Engineer: The target is a bacterial DUF433 domain-containing protein: MTLLDRITVNPLQCGGRPCIRGMRIRVSDVLDLLGAGVEVDEILSDYPDLEREDIHAALLWASRYVNHPRLSA

The starting binder is an antibody Fv: VH: QVQLVQSGAEVKKPGSSVKVSCKASGGLFILLPIHWVRQAPGQGLEWIGRILPLNDSVNYNQKFKGRATITADKSTSTAYMELSSLRSEDTAVYYCARALYRRGGLLSYWGQGTLVTVSS VL: QIQLTQSPSSLSASVGDRVTITCSASSSVSNIYWYQQKPGKAPKAWIYYTSNLESGVPSRFSGSGSGTDYTLTISSLQPEDFATYYCQQKDGAILTFGGGTKVEIK

Structure prediction before any mutation:
């Protein structure tokens, strides 16, 4: 799936947390911005290395993550 | 609420440097920019630059490029603005400021200001 | 960088007057933001996204405009409205401010 390929997990990067295309921007950072009510266009304006598809990828990845039968920290 | 607390007033000689601090509260603050704005006595507002603390991305007003250095310490939620090669026209109140959610480019929260006086 | 020109730079008006302040951009912008500043105090956020009043801003204030031409209007000037007003734009990560408009009592 090309969209979810935007989410990278590397033990040596971001503390092993899921990140956007190998950048220092985590999926949780994107979700925190969205959850605070920051508009997508405002996020992209302040984070010019992000693409709109990265926002969608973070949401899709998070949806699959929370759908696990058992969540762990 | 959002709070921005700045370091105290400074008196400097021409040719020296000044470093002003701005402590912000809240963990989400590393995700939103911190802006620096100055105001000379009787003058208007002048944007110096901004930092995005998450990735240390900085943008400067071209007028200050080469003299201003904006940094942040994510562990203390503190931003710094250093201005070098000071001149008398750099005498101003220096503010840090932040946007509020759903306000676009509006700077909703301002520090108390730091007066920097440059005199011989 | 986009330049913002405010007009007039100052004005004198009486309580009850209608006051209009203009902000002209050197190129098209998406929105203008407004601040009120009283002497010795930090600017206060006033209007966002061109026309939306910040919490606590009286309804006699309004903002409008598009493209390069924007206005702040006070429909009936009150004693507490004597201040300096600044417009601002955001272009990506870059901010610029207008030069300010000082509203003084006549």
């Amino acid at each position: 799936m090309t969209l979810l390929d935007r989410i990278t997990v590397n033990p040596l990067q971001c503390g092993g947390r899921p990140c956007i295309r190998g950048m220092r921007i985590r999926v949780s950072d994107v979700l925190d911005l969205l959850g605070a009510g920051v508009e997508v266009d405002e996020i992209l304006s302040d984070y010019p290395d992000l693409e709109r598809e990265d926002i969608h990828a973070a949401l899709l990845w998070a949806s699959r993550y929370v759908n696990h039968p058992r969540l762990s920290a | 609420q959002v709070q921005l607390v700045q370091s105290g007033a400074e008196v400097k000689k021409p040719g020296s440097s000044v470093k002003v601090s701005c402590k912000a509260s809240g963990g989400l603050f590393i995700l939103l920019p911190i802006h620096w704005v100055r105001q000379a006595p009787g003058q208007g507002l002048e944007w110096i630059g901004r930092i995005l603390p998450l990735n240390d991305s900085v943008n400067y007003n071209q007028k200050f490029k080469g003299r201003a250095t904006i940094t942040a310490d994510k562990s203390t939620s503190t931003a710094y603005m250093e201005l070098s090669s000071l001149r008398s026209e750099d005498t101003a109140v220096y503010y840090c400021a932040r946007a509020l959610y759903r306000r676009g480019g509006l700077l909703s929260y301002w520090g108390q200001g730091t007066l920097v006086t440059v005199s011989s | 960088q986009i330049q913002l020109t405010q007009s007039p730079s100052s004005l004198s008006a009486s309580v009850g007057d209608r006051v209009t302040i203009t902000c002209s951009a050197s190129s098209s912008v998406s929105n203008i933001y407004w601040y009120q500043q009283k002497p010795g105090k930090a600017p206060k956020a006033w209007i966002y996204y061109t026309s939306n009043l910040e919490s606590g801003v009286p309804s006699r204030f309004s903002g409008s405009g598009s493209g390069t031409d924007y206005t702040l209007t006070i429909s009936s000037l009150q004693p507490e409205d004597f201040a300096t007003y600044y417009c601002q734009q955001k272009d990506g990560a870059i901010l610029t401010f207008g030069g300010g408009t000082k509203v003084e009592i006549k």

What does the site look like?

Analyst: It is largely acidic, with exposed hydrophobic patches. H: and L: mark the binder's heavy and light chains, each numbered sequentially, and unprefixed residues are the target's. All structures and effects here are computed predictions, with no binding measurements behind them.

H:Leu31, H:Leu32, H:Leu52 and H:Leu54 cover a patch formed by helical Asp29 and Leu33 and loop residues Ile25 and Tyr47. CDR-H3 meets Ala36, Gly37 and Val38, while L:Lys90 reaches Ser45 and Asp46.

Engineer: H:leucine 100 to glutamate changes a CDR-H3 residue with no lasting target contact. Is that favourable for binding?

Analyst: Yes, it is predicted to be favourable, and this mutant becomes the parent sequence, the base for further mutations. The glutamate makes no lasting contact either, but L:Lys90 gains a salt bridge to Glu42, while H:Leu32 leaves Leu33. The benefit may be indirect.

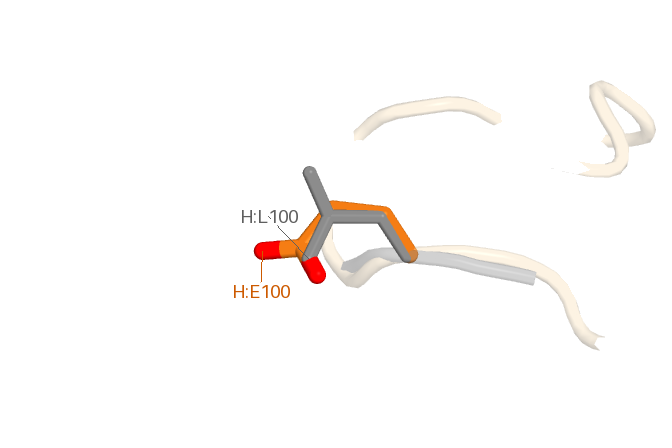
H:leucine 100 to glutamate, old side chain gray and new orange, with no target residue (blue in other close-ups) near enough to draw. Each close-up shows one of several predicted models, with close polar atoms joined by dashes; only those that persist from model to model count as bonds in the text.

Engineer: Next door, H:Tyr101 rests against Ala36. Is binding preserved with H:tyrosine 101 to proline?

Analyst: Preserved and greatly improved in the prediction, so the proline joins the parent sequence. It lies against Ala36, Gly37 and Val38. H:Leu28 also reaches Ala36, and L:Tyr49 contacts and hydrogen-bonds to Glu39. Proline probably holds the loop in a shape that fits this stretch.

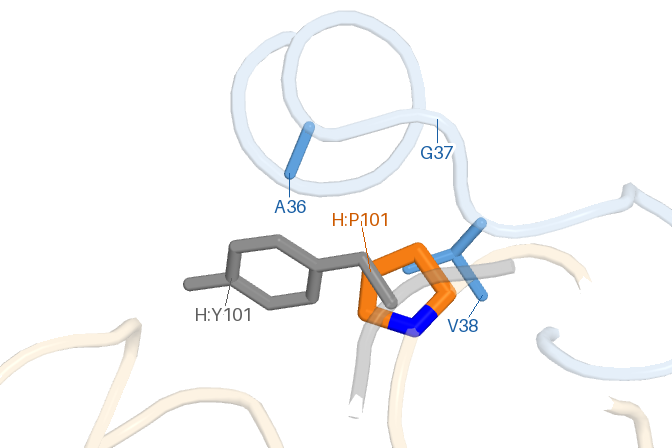
H:tyrosine 101 to proline, with Ala36, Gly37 and Val38.

Engineer: Would H:proline 101 to aspartate, on that same stretch, make a stronger or a weaker candidate?

Analyst: Much weaker, the prediction suggests, so proline stays. Aspartate keeps Ala36 but loses Gly37 and Val38, although L:Lys90 gains a hydrogen bond to Ser45. A carboxylate probably suits this nonpolar spot poorly, and the ring's rigidity is gone.

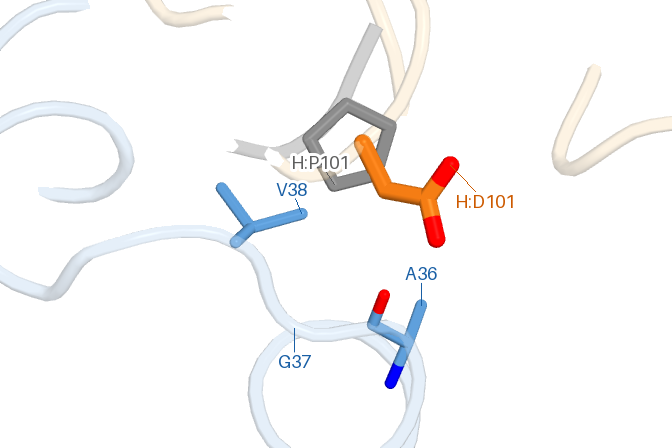
H:proline 101 to aspartate, with Ala36, Gly37 and Val38.

Engineer: H:Gly105 in CDR-H3 only grazes Glu42. Is H:glycine 105 to alanine a favourable change?

Analyst: It is predicted to be neutral, neither favourable nor harmful, and the parent sequence stands. Alanine grazes Glu42 too, so there seems to be room for a methyl group but little for it to do.

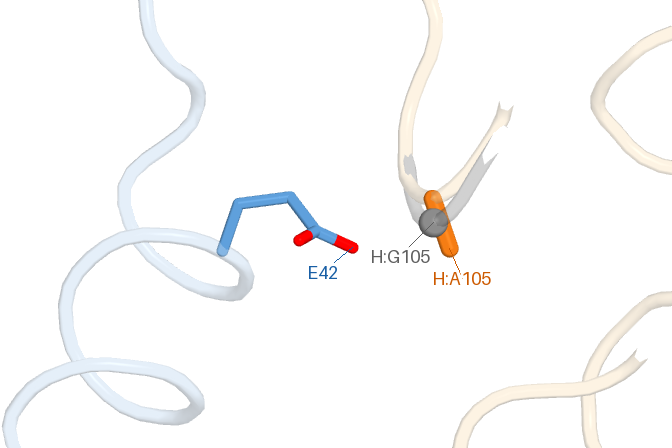
H:glycine 105 to alanine, with Glu42.

Engineer: In the same loop, H:Arg102 lies against Gly37. Does binding hold up with H:arginine 102 to valine?

Analyst: No, predicted binding is reduced, and arginine stays. Valine still meets Gly37, but H:Pro101 loses that residue and H:Leu28 loses Ala36. The branched side chain may shift the loop, and removing a positive charge near an acidic surface may also cost something.

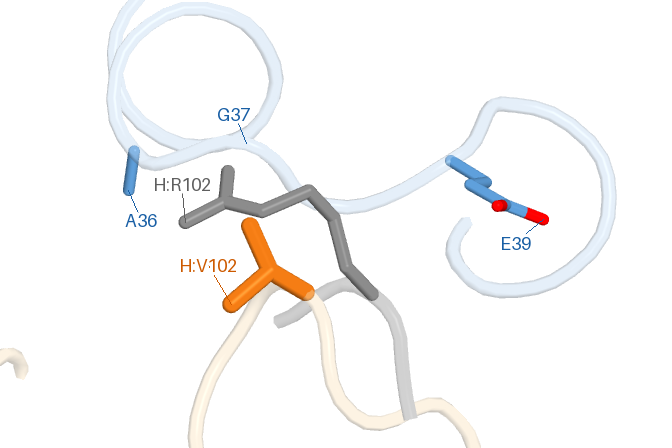
H:arginine 102 to valine, with Ala36, Gly37 and Glu39.

Engineer: L:Glu54 in CDR-L2 has no persistent contact with the target. Is the L:glutamate 54 to alanine mutant stronger or weaker?

Analyst: Neither; it is modelled as equivalent and is not kept. Alanine makes no persistent contact either, so this charge is probably too far away to matter.

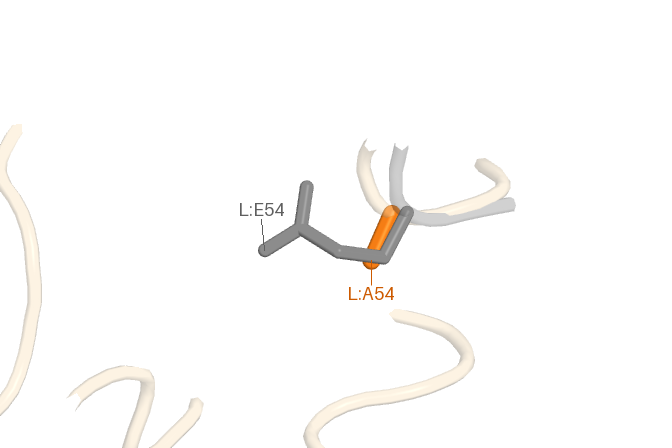
L:glutamate 54 to alanine, with no target residue near enough to draw.

Engineer: H:Leu28 in CDR-H1 touches Ala36. Would H:leucine 28 to tyrosine be favourable?

Analyst: The computed effect is neutral, so leucine remains. Tyrosine touches Ala36 as well, suggesting that either side chain can cover this small residue and the larger ring adds little.

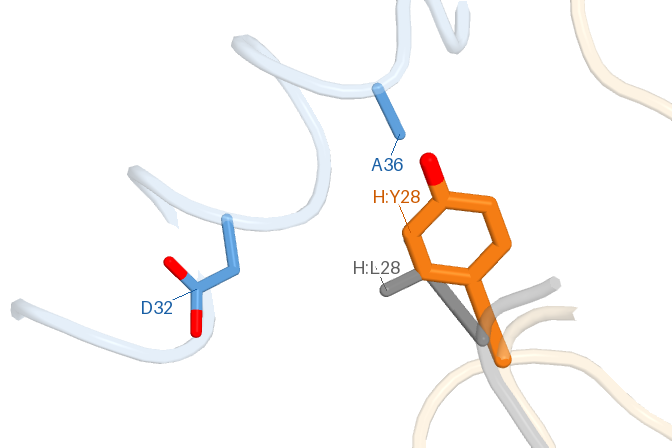
H:leucine 28 to tyrosine, with Asp32 and Ala36.

Engineer: H:Leu52 in CDR-H2 sits against Tyr47. Is binding preserved with H:leucine 52 to glycine?

Analyst: No, it is predicted to fall, and the parent sequence is unchanged. Glycine hardly reaches Tyr47. H:Leu54 gains a backbone hydrogen bond to that tyrosine and H:Asn55 settles against it and Ile25, but H:Leu31 loses Asp29 and L:Tyr49 loses its packing with Glu39. The rearrangement apparently cannot replace a hydrophobic side chain beside the ring.

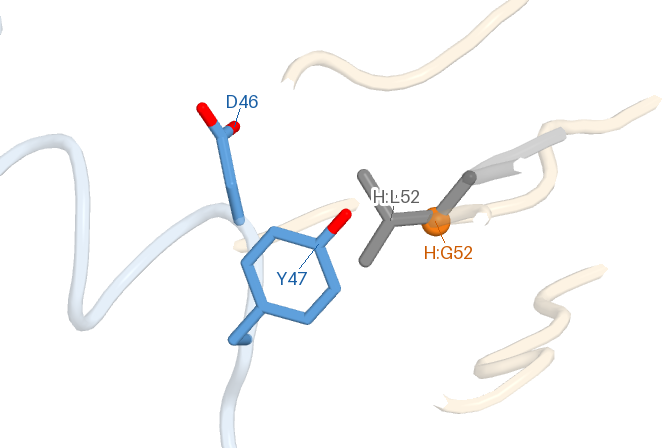
H:leucine 52 to glycine, with Asp46 and Tyr47.

Engineer: L:Gly92 in CDR-L3 makes a backbone hydrogen bond to Ser45. Would L:glycine 92 to glutamine be a stronger or a weaker candidate?

Analyst: Neither; the prediction puts it about level, and glycine stays. The backbone bond survives, as it needs no particular side chain. L:Lys90 trades its Glu42 salt bridge for a hydrogen bond to Ser45, and the H:Gly104 backbone bonds to Glu42. These shifts may cancel out.

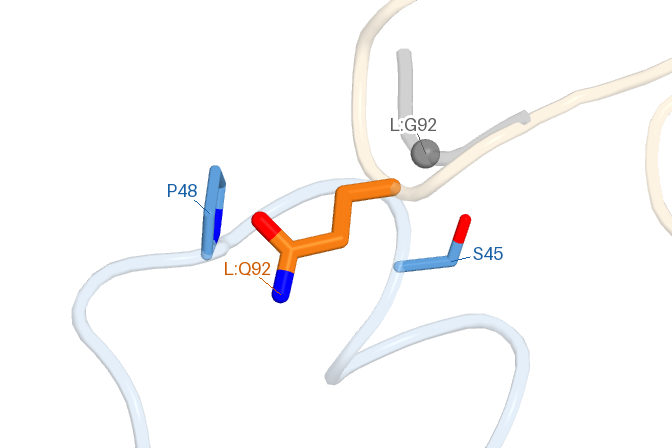
L:glycine 92 to glutamine, with Ser45 and Pro48.

Engineer: In the parent sequence, L:Lys90 of CDR-L3 forms salt bridges with Glu42 and Asp46. Is L:lysine 90 to histidine favourable?

Analyst: No, it is predicted to be unfavourable, so lysine is retained. Histidine loses the salt bridges and only brushes Ser45. The backbone from H:Arg102 to H:Gly104 picks up Glu42, while H:Pro101 leaves Ala36. Shorter and mostly uncharged, histidine is probably a poor partner for these acids.

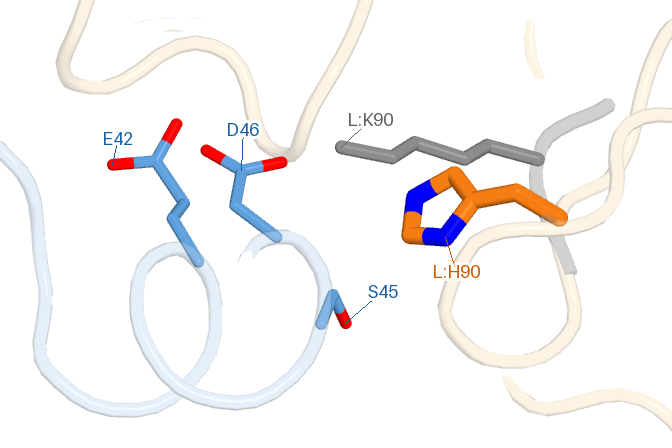
L:lysine 90 to histidine, with Glu42, Ser45 and Asp46.

Engineer: Nearby, L:Ala93 only brushes Ser45. Is binding preserved with L:alanine 93 to proline?

Analyst: Preserved and improved, as modelled, and this mutant becomes the parent sequence. The proline rests against Pro48. H:Arg102 meets Glu39, and its backbone and that of H:Arg103 hydrogen-bond to Glu42. In exchange, H:Pro101 leaves Ala36, L:Tyr49 stops packing against Glu39, and L:Lys90 loses its Glu42 bridge. Nonpolar contact between the rings and a stiffer loop plausibly explain the gain.

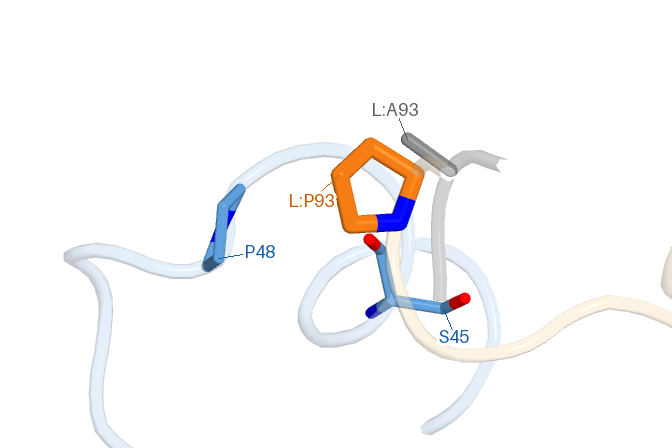
L:alanine 93 to proline, with Ser45 and Pro48.

Engineer: L:Lys90 now has a hydrogen bond to Ser45 and a salt bridge to Asp46. Would L:lysine 90 to leucine be stronger or weaker?

Analyst: Far weaker, according to the prediction, so lysine stays. Leucine makes neither interaction and scarcely reaches Ser45, though L:Tyr49 gains a hydrogen bond to Glu42. Together with the histidine mutant, this suggests that Asp46 needs a long, positively charged partner.

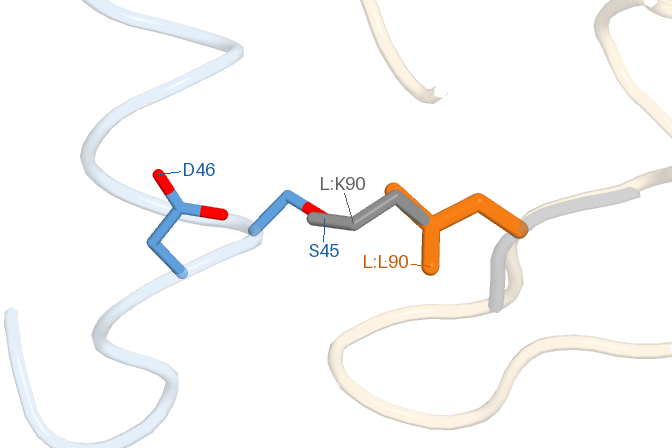
L:lysine 90 to leucine, with Ser45 and Asp46.

Engineer: H:Leu31 in CDR-H1 lies against Asp29 and Leu33, with a backbone hydrogen bond to Tyr47. Is H:leucine 31 to phenylalanine favourable?

Analyst: No, the computed effect is strongly unfavourable, and leucine remains. Phenylalanine keeps those contacts and adds Asp32, while H:Leu54 loses Ile25. The bulkier ring may nudge the neighbouring loop, but the contacts alone do not explain so large a drop.

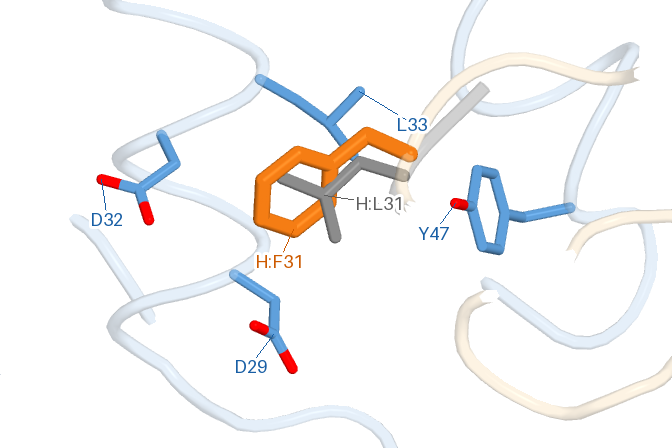
H:leucine 31 to phenylalanine, with Asp29, Asp32, Leu33 and Tyr47.

Engineer: L:Pro93 rests against Pro48. Is binding preserved with L:proline 93 to glutamate?

Analyst: No, it is predicted to be greatly reduced, so proline stays. Glutamate still touches Pro48, and H:Leu32 regains Leu33, but H:Arg50 loses its hydrogen bond to the Asp46 backbone and H:Leu54 leaves Asp29. A looser loop and added negative charge near an acidic surface are likely causes.

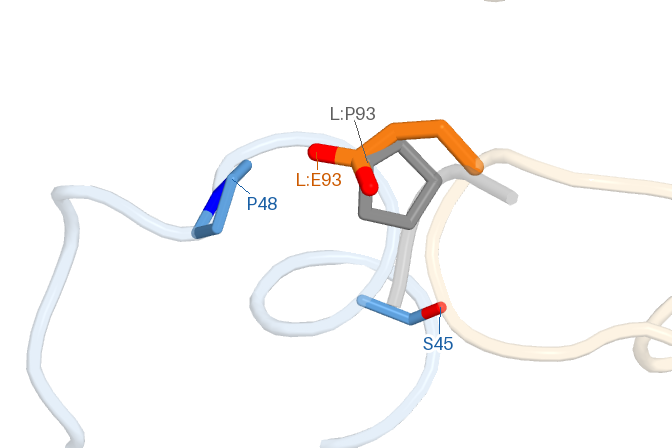
L:proline 93 to glutamate, with Ser45 and Pro48.

Engineer: Back at the CDR-H2 contact with Tyr47, would H:leucine 52 to valine make a stronger or a weaker candidate?

Analyst: Neither; it seems equivalent in the prediction and is not carried forward. Valine keeps the Tyr47 contact. H:Asp56 gains a salt bridge to Arg24, H:Pro101 regains Ala36 and L:Tyr49 regains Glu39, while H:Arg102 loses Glu39 and, with H:Arg103, its backbone bonding to Glu42. Given the glycine result, a smaller hydrophobic side chain appears sufficient provided it reaches the ring.

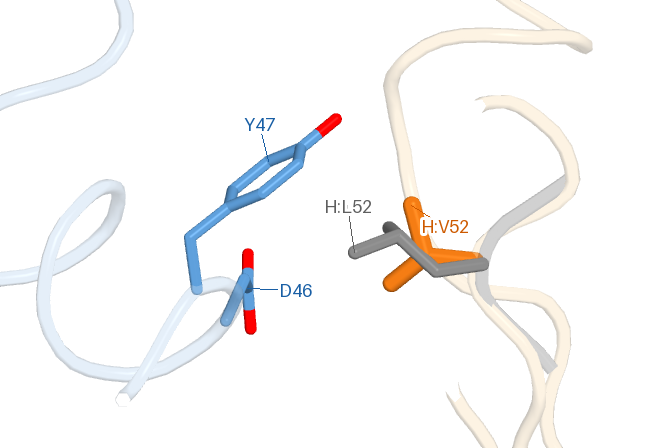
H:leucine 52 to valine, with Asp46 and Tyr47.

Engineer: H:Glu100 now just skims Glu42. Is H:glutamate 100 to aspartate favourable?

Analyst: No, it is modelled as unfavourable, and glutamate stays. Aspartate has no stable target contact. H:Pro101 shifts from Gly37 to Ala36 and L:Lys90 regains its Glu42 bridge, but H:Leu28 loses Ala36 and H:Arg50 loses its bond to Asp46. Since the charge is unchanged, side-chain length may matter for the loop's shape.

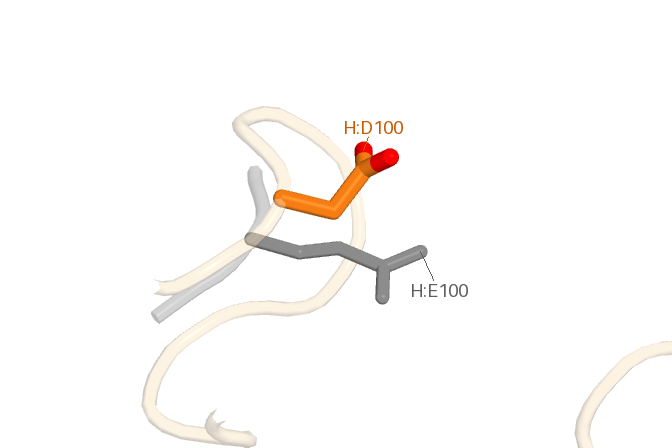
H:glutamate 100 to aspartate, with no target residue near enough to draw.

Engineer: Which sequence ranks best overall?

Analyst: The one combining H:leucine 100 to glutamate, H:tyrosine 101 to proline and L:alanine 93 to proline: VH: QVQLVQSGAEVKKPGSSVKVSCKASGGLFILLPIHWVRQAPGQGLEWIGRILPLNDSVNYNQKFKGRATITADKSTSTAYMELSSLRSEDTAVYYCARAEPRRGGLLSYWGQGTLVTVSS VL: QIQLTQSPSSLSASVGDRVTITCSASSSVSNIYWYQQKPGKAPKAWIYYTSNLESGVPSRFSGSGSGTDYTLTISSLQPEDFATYYCQQKDGPILTFGGGTKVEIK

Its predicted binding is far better than that of the starting sequence, and its interface is modelled with confidence.

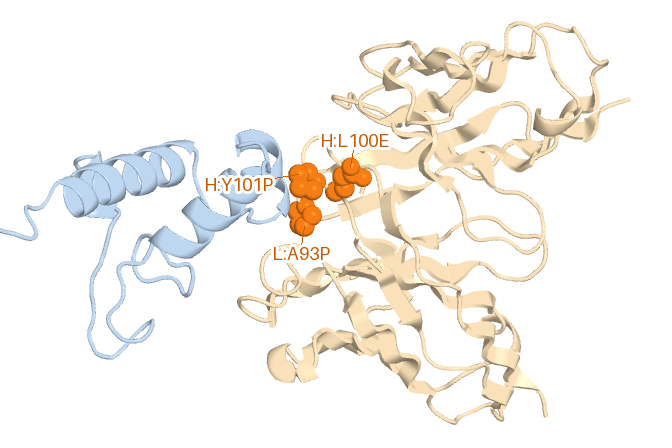
The whole final complex, with the target pale blue, the binder pale orange and side chains that differ from the start as orange spheres.

Engineer: What does this target want from a binder?

Analyst: The predictions favour aliphatic side chains over the patch around Leu33 and Tyr47: leucine at H:31, and leucine or valine at H:52. They favour proline at H:101 against Gly37 and Val38, and at L:93 against Pro48. For the acidic surface, they favour lysine at L:90 facing Ser45 and Asp46, and arginine at H:102 beside Glu39, with the CDR-H3 backbone bonding to Glu42. Glutamate is preferred at H:100, probably for an indirect reason. The mutations tried at H:28, H:105, L:54 and L:92 make little difference.

The changes predicted to hurt are replacing either proline with an acid, removing the positive side chain at L:90 or H:102, shortening H:100 to aspartate, stripping H:52 to glycine, and enlarging H:31 to phenylalanine, even though that ring touches more of the target.